The target is the NAD(P)H-dependent FMN reductase LOT6 from Saccharomyces.

Target sequence: MKVGIIMGSVRAKRVCPEIAAYVKRTIENSEELIDQKLKIQVVDLQQIALPLYEDDDELIPAQIKSVDEYADSKTRSWSRIVNALDIIVFVTPQYNWGYPAALKNAIDRLYHEWHGKPALVVSYGGHGGSKCNDQLQEVLHGLKMNVIGGVAVKIPVGTIPLPEDIVPQLSVHNEEILQLLASCIETTRNK

Starting nanobody, numbered sequentially along the chain: EVQLVESGGGLVQPGGSLRLSCAASGFTFGLFFMSWVRQAPGKGLEWVAVINGNRGKTDYVDSVKGRFTISRDNAKKSLYLQMNSLRAEDTAVYYCARVVPLILKKLRGRITVRGQGTLVTVSS

Predicted complex (target, then binder):
């Protein structure tokens, strides 16, 4: 069972990798989930480098029935990455009351690949990114994902990397993350 | 395969006590927040109490604080509700529920699994 941690920030200086690493460690260190044999893939939208969707394709993503029908090679590669994931954990900052434009771009390039996949949202920011979290969950519901829930991670603003004394405090979110992931696993196994 | 089975309901006089039990199966019980919810005749579901996986945090609806105690035994995969000083308005079908937290609701959450319920009637 493959869990994708999608990092939604593409800024050069960003906290996103530290939050994604925390989520990954929390999953990997769980004694309760060790028997699930999870494979974790961290997906960095900065490295995937999807251009803004402006192509002149005759088909919109909702009309695409197979990967080969995407005209753009980066979109085909992105489709294959998402299709290979059983569970998706979105890790995203709050930017201007919402989630980053790069994350929306990655979401918009696909349609059927999202359908029915269990998802959870880990937002972060000075107030935990709760507005971003709610907004993204609404979008994922519209994509017919099985949205299990979200966790809002409060961090100090303007400090990159996170202060060393803050990193251990992230563990207050362990129970919520593991509960949501366990629900994603159940949904996947019951298909 | 995920199942919650409630027991312990019945008829009791005002001021009496009951202890509800819930047997859980088919999931990693200790990871999940658990809740009791109830439905009085002709009413919607009312959240009653919640407990987190490690038993460190509980919360209750104001109308039952000091009278009801939620507890769990993770080794036995069991959830409990001790109900004391029962009142007529406590008459309801009580459900054991597995919940996931909502960001704005803290310990209260979305019900993902619910049992069939056990009837509690408080009457003279």
């Amino acid at each position: 069972m493959k869990v994708g941690i999608i990092m939604g920030s593409v800024r050069a200086k960003r906290v996103c990798p530290e939050i994604a690493a925390y989520v990954k460690r929390t999953i990997e260190n769980s004694e309760e989930l060790i028997d699930q044999k999870l494979k974790i893939q961290v997906v960095d939208l900065q490295q995937i480098a999807l251009p803004l969707y402006e192509d002149d394709d005759e088909l919109i993503p909702a009309q695409i029935k197979s990967v080969d029908e995407y005209a753009d090679s980066k979109t085909r590669s992105w489709s294959r990455i998402v299709n290979a994931l059983d569970i998706i954990v979105f890790v995203t900052p709050q930017y201007n009351w919402g989630y980053p434009a790069a994350l929306k771009n990655a979401i918009d390039r696909l349609y059927h690949e999202w359908h029915g996949k269990p998802a959870l949202v880990v937002s972060y920011g000075g107030h935990g990114g709760s507005k971003c979290n709610d907004q993204l969950q609404e979008v994922l519901h519209g994509l017919k994902m099985n949205v299990i829930g979200g966790v809002a991670v409060k961090i100090p603003v303007g400090t990159i990397p996170l202060p060393e004394d803050i990193v251990p405090q992230l563990s207050v979110h362990n129970e919520e993350i593991l509960q949501l992931l366990a629900s994603c696993i159940e949904t996947t196994r019951n298909k | 395969e995920v199942q919650l089975v409630e027991s312990g309901g019945g008829l009791v006089q005002p001021g009496g006590s009951l202890r509800l039990s819930c047997a859980a199966s088919g999931f990693t019980f200790g990871l999940f927040f658990m809740s009791w919810v109830r439905q009085a005749p002709g009413k919607g579901l009312e959240w009653v109490a919640v407990i987190n996986g490690n038993r460190g945090k509980t919360d209750y609806v104001d109308s039952v604080k000091g009278r009801f105690t939620i507890s769990r035994d993770n080794a036995k995969k069991s959830l409990y509700l001790q109900m004391n000083s029962l009142r007529a308005e406590d008459t309801a079908v009580y459900y054991c529920a597995r919940v996931v937290p909502l960001i704005l609701k803290k310990l209260r959450g979305r019900i993902t699994v619910r049992g069939q319920g056990t009837l509690v009637t408080v009457s003279s």

All structures and outcomes below are computed predictions, plausible but not verified by measurement.

## Variant 1

Q: How does L104R, in the binder's CDR3, compare with the starting design?

A: It is superior by the score and becomes the running best. Leu104 only grazes the target's Asp134, whereas Arg104 forms a salt bridge with it. That pairing appears to outweigh the cost of placing a positive charge near the target's Lys131.

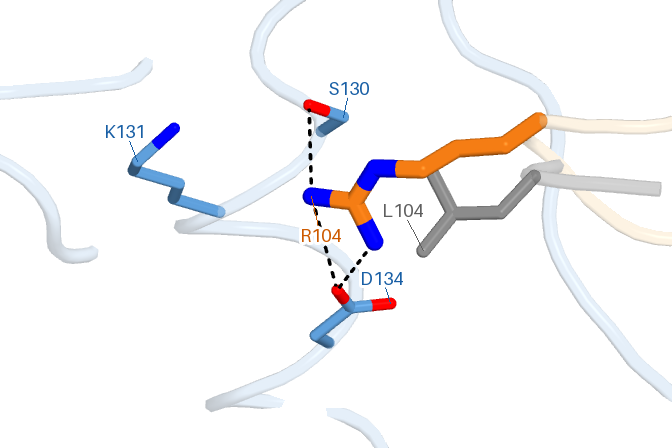
L104R beside target Ser130, Lys131 and Asp134, with the old side chain in gray, the new one in orange and target residues in blue. Throughout, dashed lines are the polar contacts of just the one model drawn; the discussion ignores those that don't recur across predictions.

## Variant 2

Q: With Arg104 in place, what does K106P in CDR3 do?

A: The mutation is predicted to be helpful and is carried forward. Lys106 forms a salt bridge with the target's Glu176, which Pro106 merely brushes, so the contacts do not explain the gain. Proline may stiffen the loop in a useful shape.

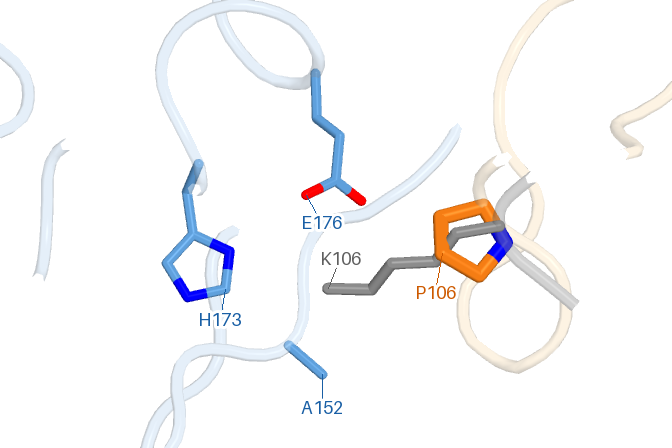
K106P with target Ala152, His173 and Glu176.

## Variant 3

Q: What follows when I103D puts a negative charge in CDR3?

A: The variant is far inferior by the score, so Ile103 stays. The isoleucine rests against the target's Ser130, Asn133 and Gly150, and with aspartate the binder can no longer be placed reliably. Although this patch is fairly polar, it seems to suit a nonpolar side chain, which sheds water more cheaply than a charged one.

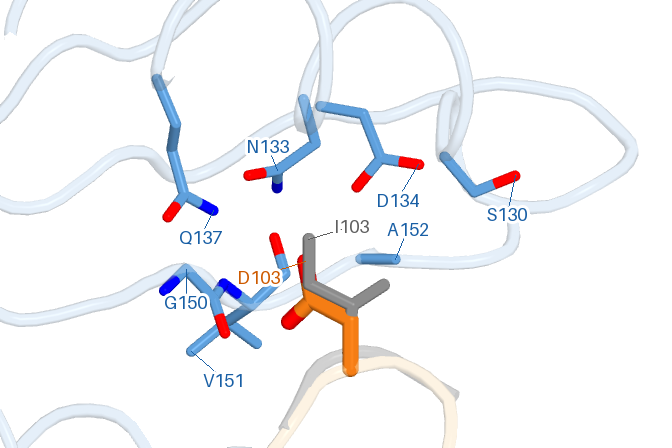
I103D among target residues including Ser130, Asn133, Asp134 and Gly150.

## Variant 4

Q: How does the opposite charge, I103K, fare at the same position?

A: It is predicted to be very harmful and is not kept. Ile103's packing against target Ser130, Asn133 and Gly150 again gives way to an uncertain binding arrangement. Since both charges fare badly, the likely need is for hydrophobic bulk.

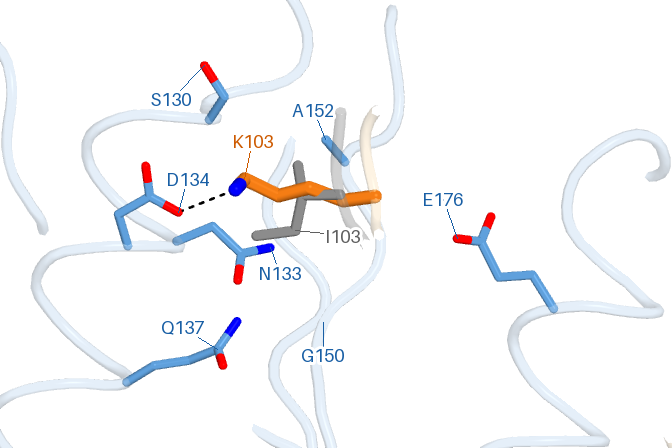
I103K among target residues including Ser130, Asn133, Gly150 and Glu176.

## Variant 5

Q: What is the effect of F33N/P101L, which changes CDR1 and CDR3 together?

A: By the score, the pair is far inferior to the running best and is dropped. Phe33 lies against the target's Glu175 and Gln179, and Pro101 against its Glu176, Gln179 and Leu180. The variant has no dependable modelled position. Losing either ring could loosen the fit on this helix, but the pair does not separate their effects.

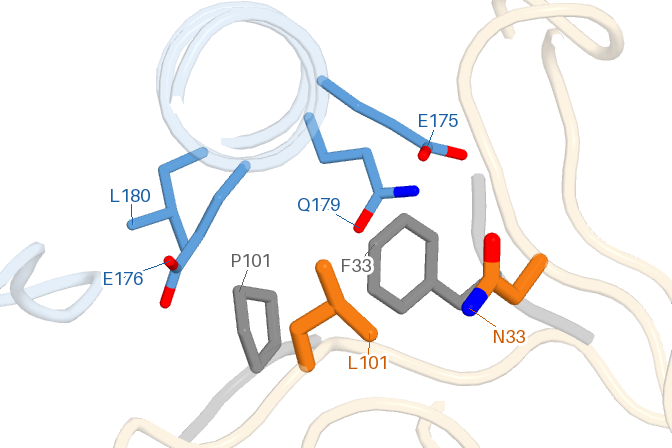
F33N/P101L with target Glu175, Glu176, Gln179 and Leu180.

## Variant 6

Q: How does the design respond to V100Y/P101R in CDR3?

A: These mutations are predicted to be very harmful together, and neither is kept. Val100 touches the target's Leu180, while Pro101 fits against that leucine and the target's Glu176 and Gln179. After the change, the model cannot settle on how the binder sits. Tyrosine and arginine may be too large for this space, though neither can be singled out.

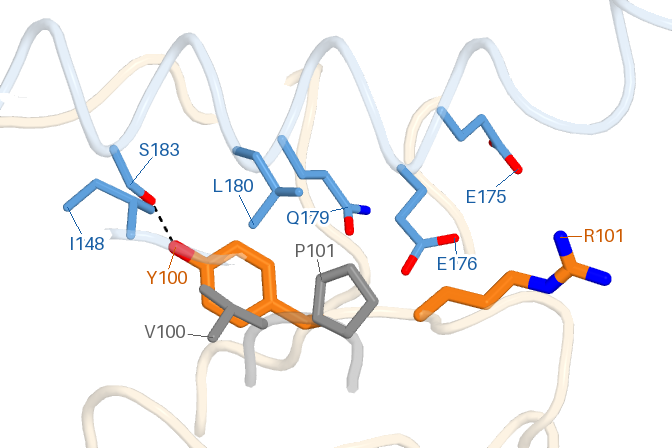
V100Y/P101R with target residues including Ile148, Glu176, Gln179 and Leu180.

## Variant 7

Q: F32Q exchanges an aromatic ring in CDR1 for an amide. What happens?

A: The result is far inferior by the score, and Phe32 remains. Its ring covers the target's Gln179 and Ala182, whereas Gln32 hydrogen-bonds to target Gln179 and Ser183. Elsewhere in the binder, Leu31 gains contact with target Ala182 and Val99 gains a backbone hydrogen bond to target Gln179, but Pro101 loses its packing on that glutamine. The new hydrogen bonds apparently cannot repay the lost packing, perhaps because water already satisfies these polar groups.

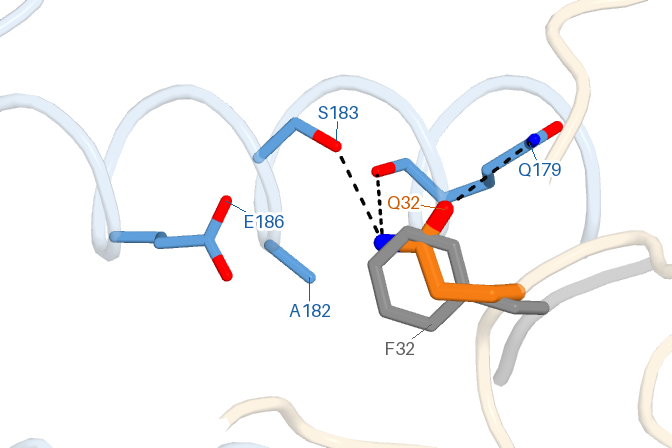
F32Q with target Gln179, Ala182, Ser183 and Glu186.

## Variant 8

Q: Where does F33I/G53V, spanning CDR1 and CDR2, stand against the running best?

A: It is predicted to be very harmful and is set aside. In the running best, Phe33 contacts target Glu175 and Gln179, and Gly53 makes a backbone hydrogen bond to the same glutamate. The variant cannot be positioned with confidence. Valine may distort a turn suited to glycine, or isoleucine may substitute poorly for a flat ring.

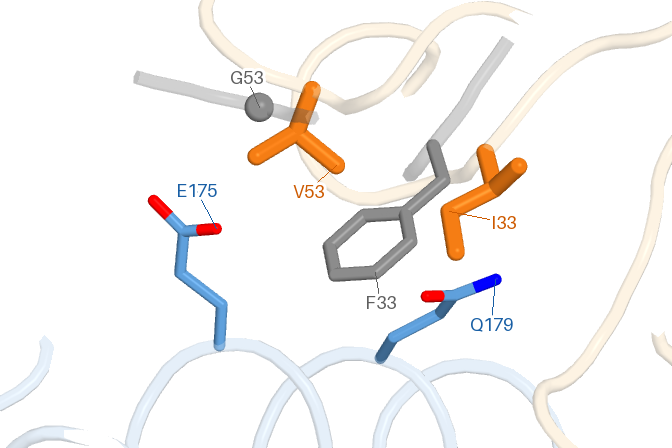
F33I/G53V with target Glu175 and Gln179.

## Variant 9

Q: What does F33Y/N54R do in the same two loops?

A: The pair is predicted to be harmless but brings no gain, so the running best stands. Tyr33 preserves the ring's packing on target Glu175 and Gln179 and adds a backbone hydrogen bond to the latter. Arg54 keeps Asn54's backbone hydrogen bond to target Glu175 but loses its packing there. The effects may each be small, or they may cancel.

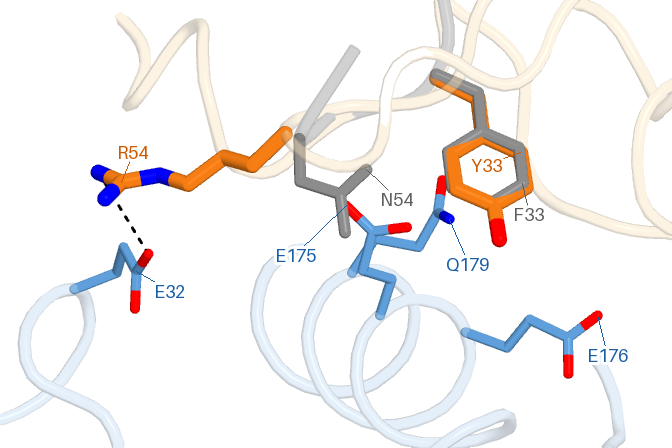
F33Y/N54R with target Glu32, Glu175, Glu176 and Gln179.

## Variant 10

Q: How does P101L fare on its own?

A: It is inferior by the score, so Pro101 is retained. Proline nestles against target Glu176, Gln179 and Leu180, while leucine only skims Gln179. The binder's Phe33 also loses its packing on that glutamine, suggesting that the compact proline helps seat both loops. The setback is milder than with F33N/P101L, so F33N probably added harm there.

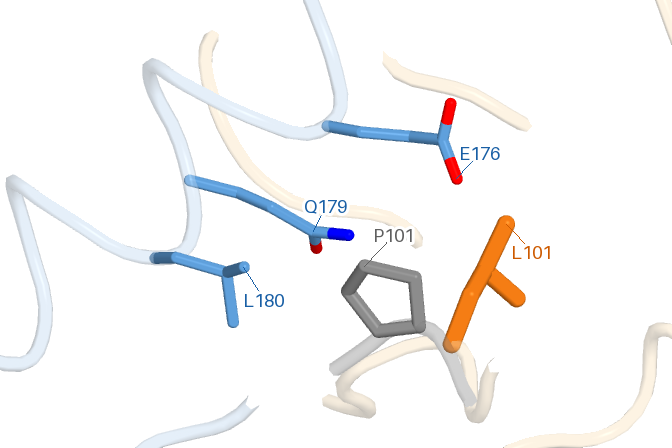
P101L with target Glu176, Gln179 and Leu180.

## Variant 11

Q: What comes of shortening a CDR2 side chain with N52S?

A: The variant is about level by the score, and Asn52 stays. Asparagine both hydrogen-bonds to the target's Glu175 and packs against it, while serine keeps only the hydrogen bond. The extra packing therefore seems to matter little.

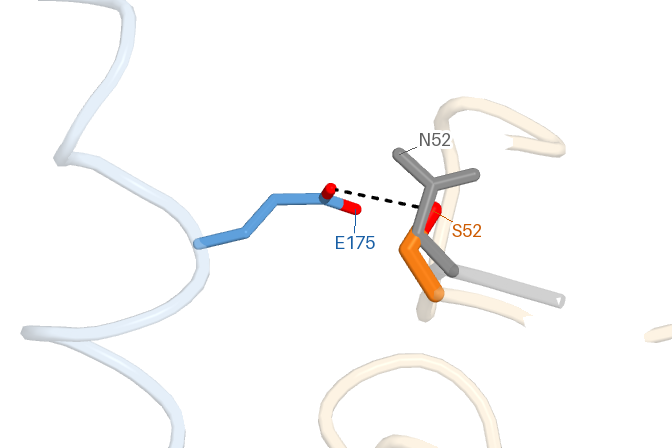
N52S with target Glu175.

## Variant 12

Q: What is predicted for L31Q/F33Y, both in CDR1?

A: The combination is predicted to be very harmful and is not adopted. Leu31 sits against the target's Glu32, Leu33 and Leu178, and the binder's Phe33 against target Glu175 and Gln179. No reliable complex emerges for the variant. Because Tyr33 is tolerated alongside N54R, the likelier cause is polar glutamine facing the target's leucines, although L31Q is not tested alone.

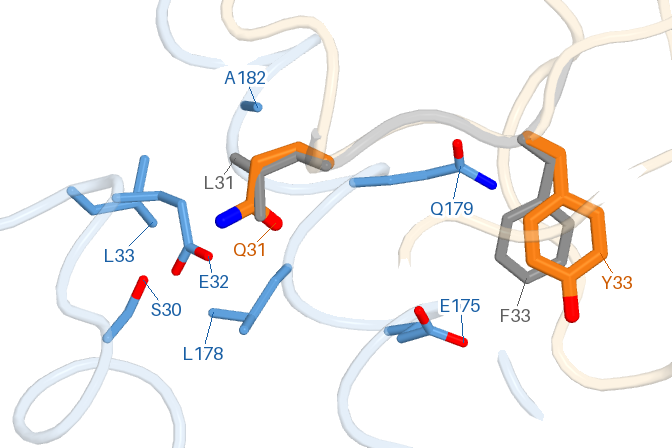
L31Q/F33Y laid onto the earlier design's pose, with target residues including Glu32, Leu33, Glu175, Leu178 and Gln179.

## Variant 13

Q: How does F33Y/L102G, in CDR1 and CDR3, compare with the running best?

A: It is far superior by the score, and both mutations are carried forward. Tyr33 keeps Phe33's packing on target Glu175 and Gln179 and adds a backbone hydrogen bond to the latter. Binder position 102 has no lasting target contact as either leucine or glycine, but the binder's Pro106 now settles against target Glu176. Glycine may let CDR3 adopt a better shape. Neither mutation is tested alone, so the credit belongs to the pair.

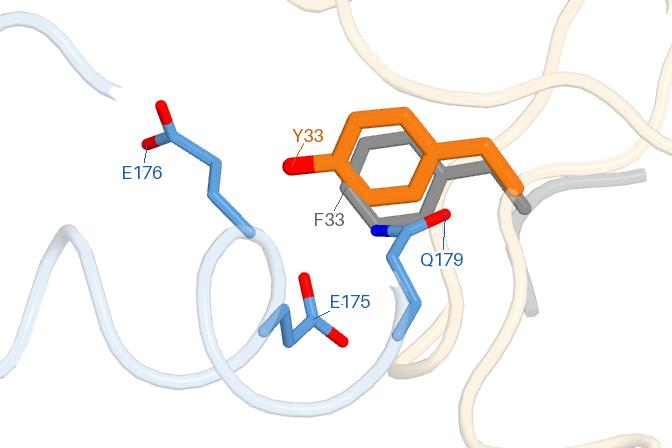
F33Y with target Glu175, Glu176 and Gln179.

## Variant 14

Q: What happens when L31E places an acidic side chain in CDR1?

A: The mutation is predicted to be very harmful, and Leu31 is kept. Leucine packs against target Glu32, Leu33 and Leu178, whereas glutamate leaves the binder's placement uncertain. As with L31Q/F33Y, a polar group probably suits this largely hydrophobic patch poorly, and repulsion from the target's Glu32 may add to the cost.

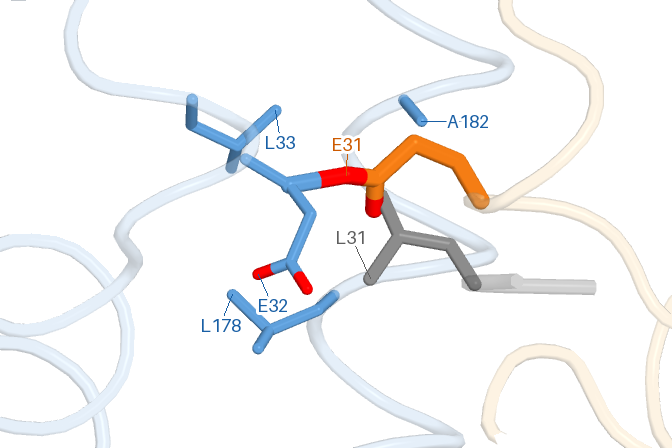
L31E with target Glu32, Leu33, Leu178 and Ala182.

## Variant 15

Q: R104K swaps one positive side chain for another in CDR3. What is the result?

A: Lysine is inferior by the score, so Arg104 remains. Arginine forms a salt bridge with target Asp134, and it both touches and hydrogen-bonds to target Ser130. Lys104 loses these contacts while its charge lies near the target's Lys131. Arginine's longer reach and broad guanidinium group probably matter beyond charge alone.

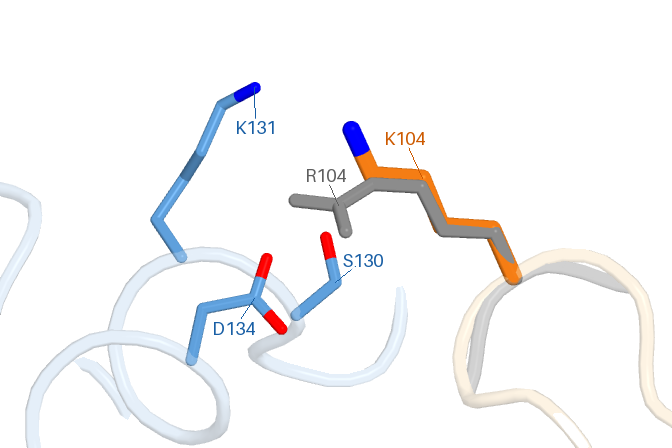
R104K with target Ser130, Lys131 and Asp134.

## The overall best

Variant 13, carrying F33Y/L102G/L104R/K106P, is the best design. It is far superior to the start by the score, and its interface is predicted with confidence.

Final sequence: EVQLVESGGGLVQPGGSLRLSCAASGFTFGLFYMSWVRQAPGKGLEWVAVINGNRGKTDYVDSVKGRFTISRDNAKKSLYLQMNSLRAEDTAVYYCARVVPGIRKPLRGRITVRGQGTLVTVSS

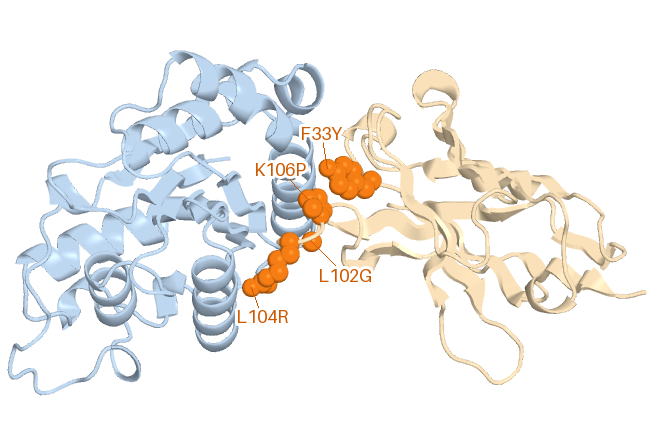
The whole final complex, with the target in pale blue, the binder in pale orange and the side chains that differ from the start as orange spheres.

## What this target wants

The predictions favor close packing along the target helix that runs through Glu175 and Glu186. On the binder, that means hydrophobic Leu31 against target Leu33 and Leu178, aromatic rings at positions 32 and 33 around target Gln179, and compact Val100 and Pro101 against target Leu180. Further along CDR3, they favor nonpolar Ile103 at target Asn133 and Gly150, and Arg104 reaching target Ser130 and Asp134. Pro106 is also favored, as is Gly102 together with Tyr33, possibly through loop shape.

Polar contacts surround this core. Binder residues 52 to 54 hydrogen-bond to target Glu175, with either asparagine or serine serving at 52. The binder's Arg98 pairs with target Glu186, and its Arg110 bonds to the backbone of target Ile148, though no variant tests either arginine.

The predictions disfavor polar replacements at binder positions 31 and 32, either charge at 103, leucine at 101 and lysine at 104. Paired mutations that remove the aromatic ring at 33, or enlarge both 100 and 101, are also predicted to be very harmful.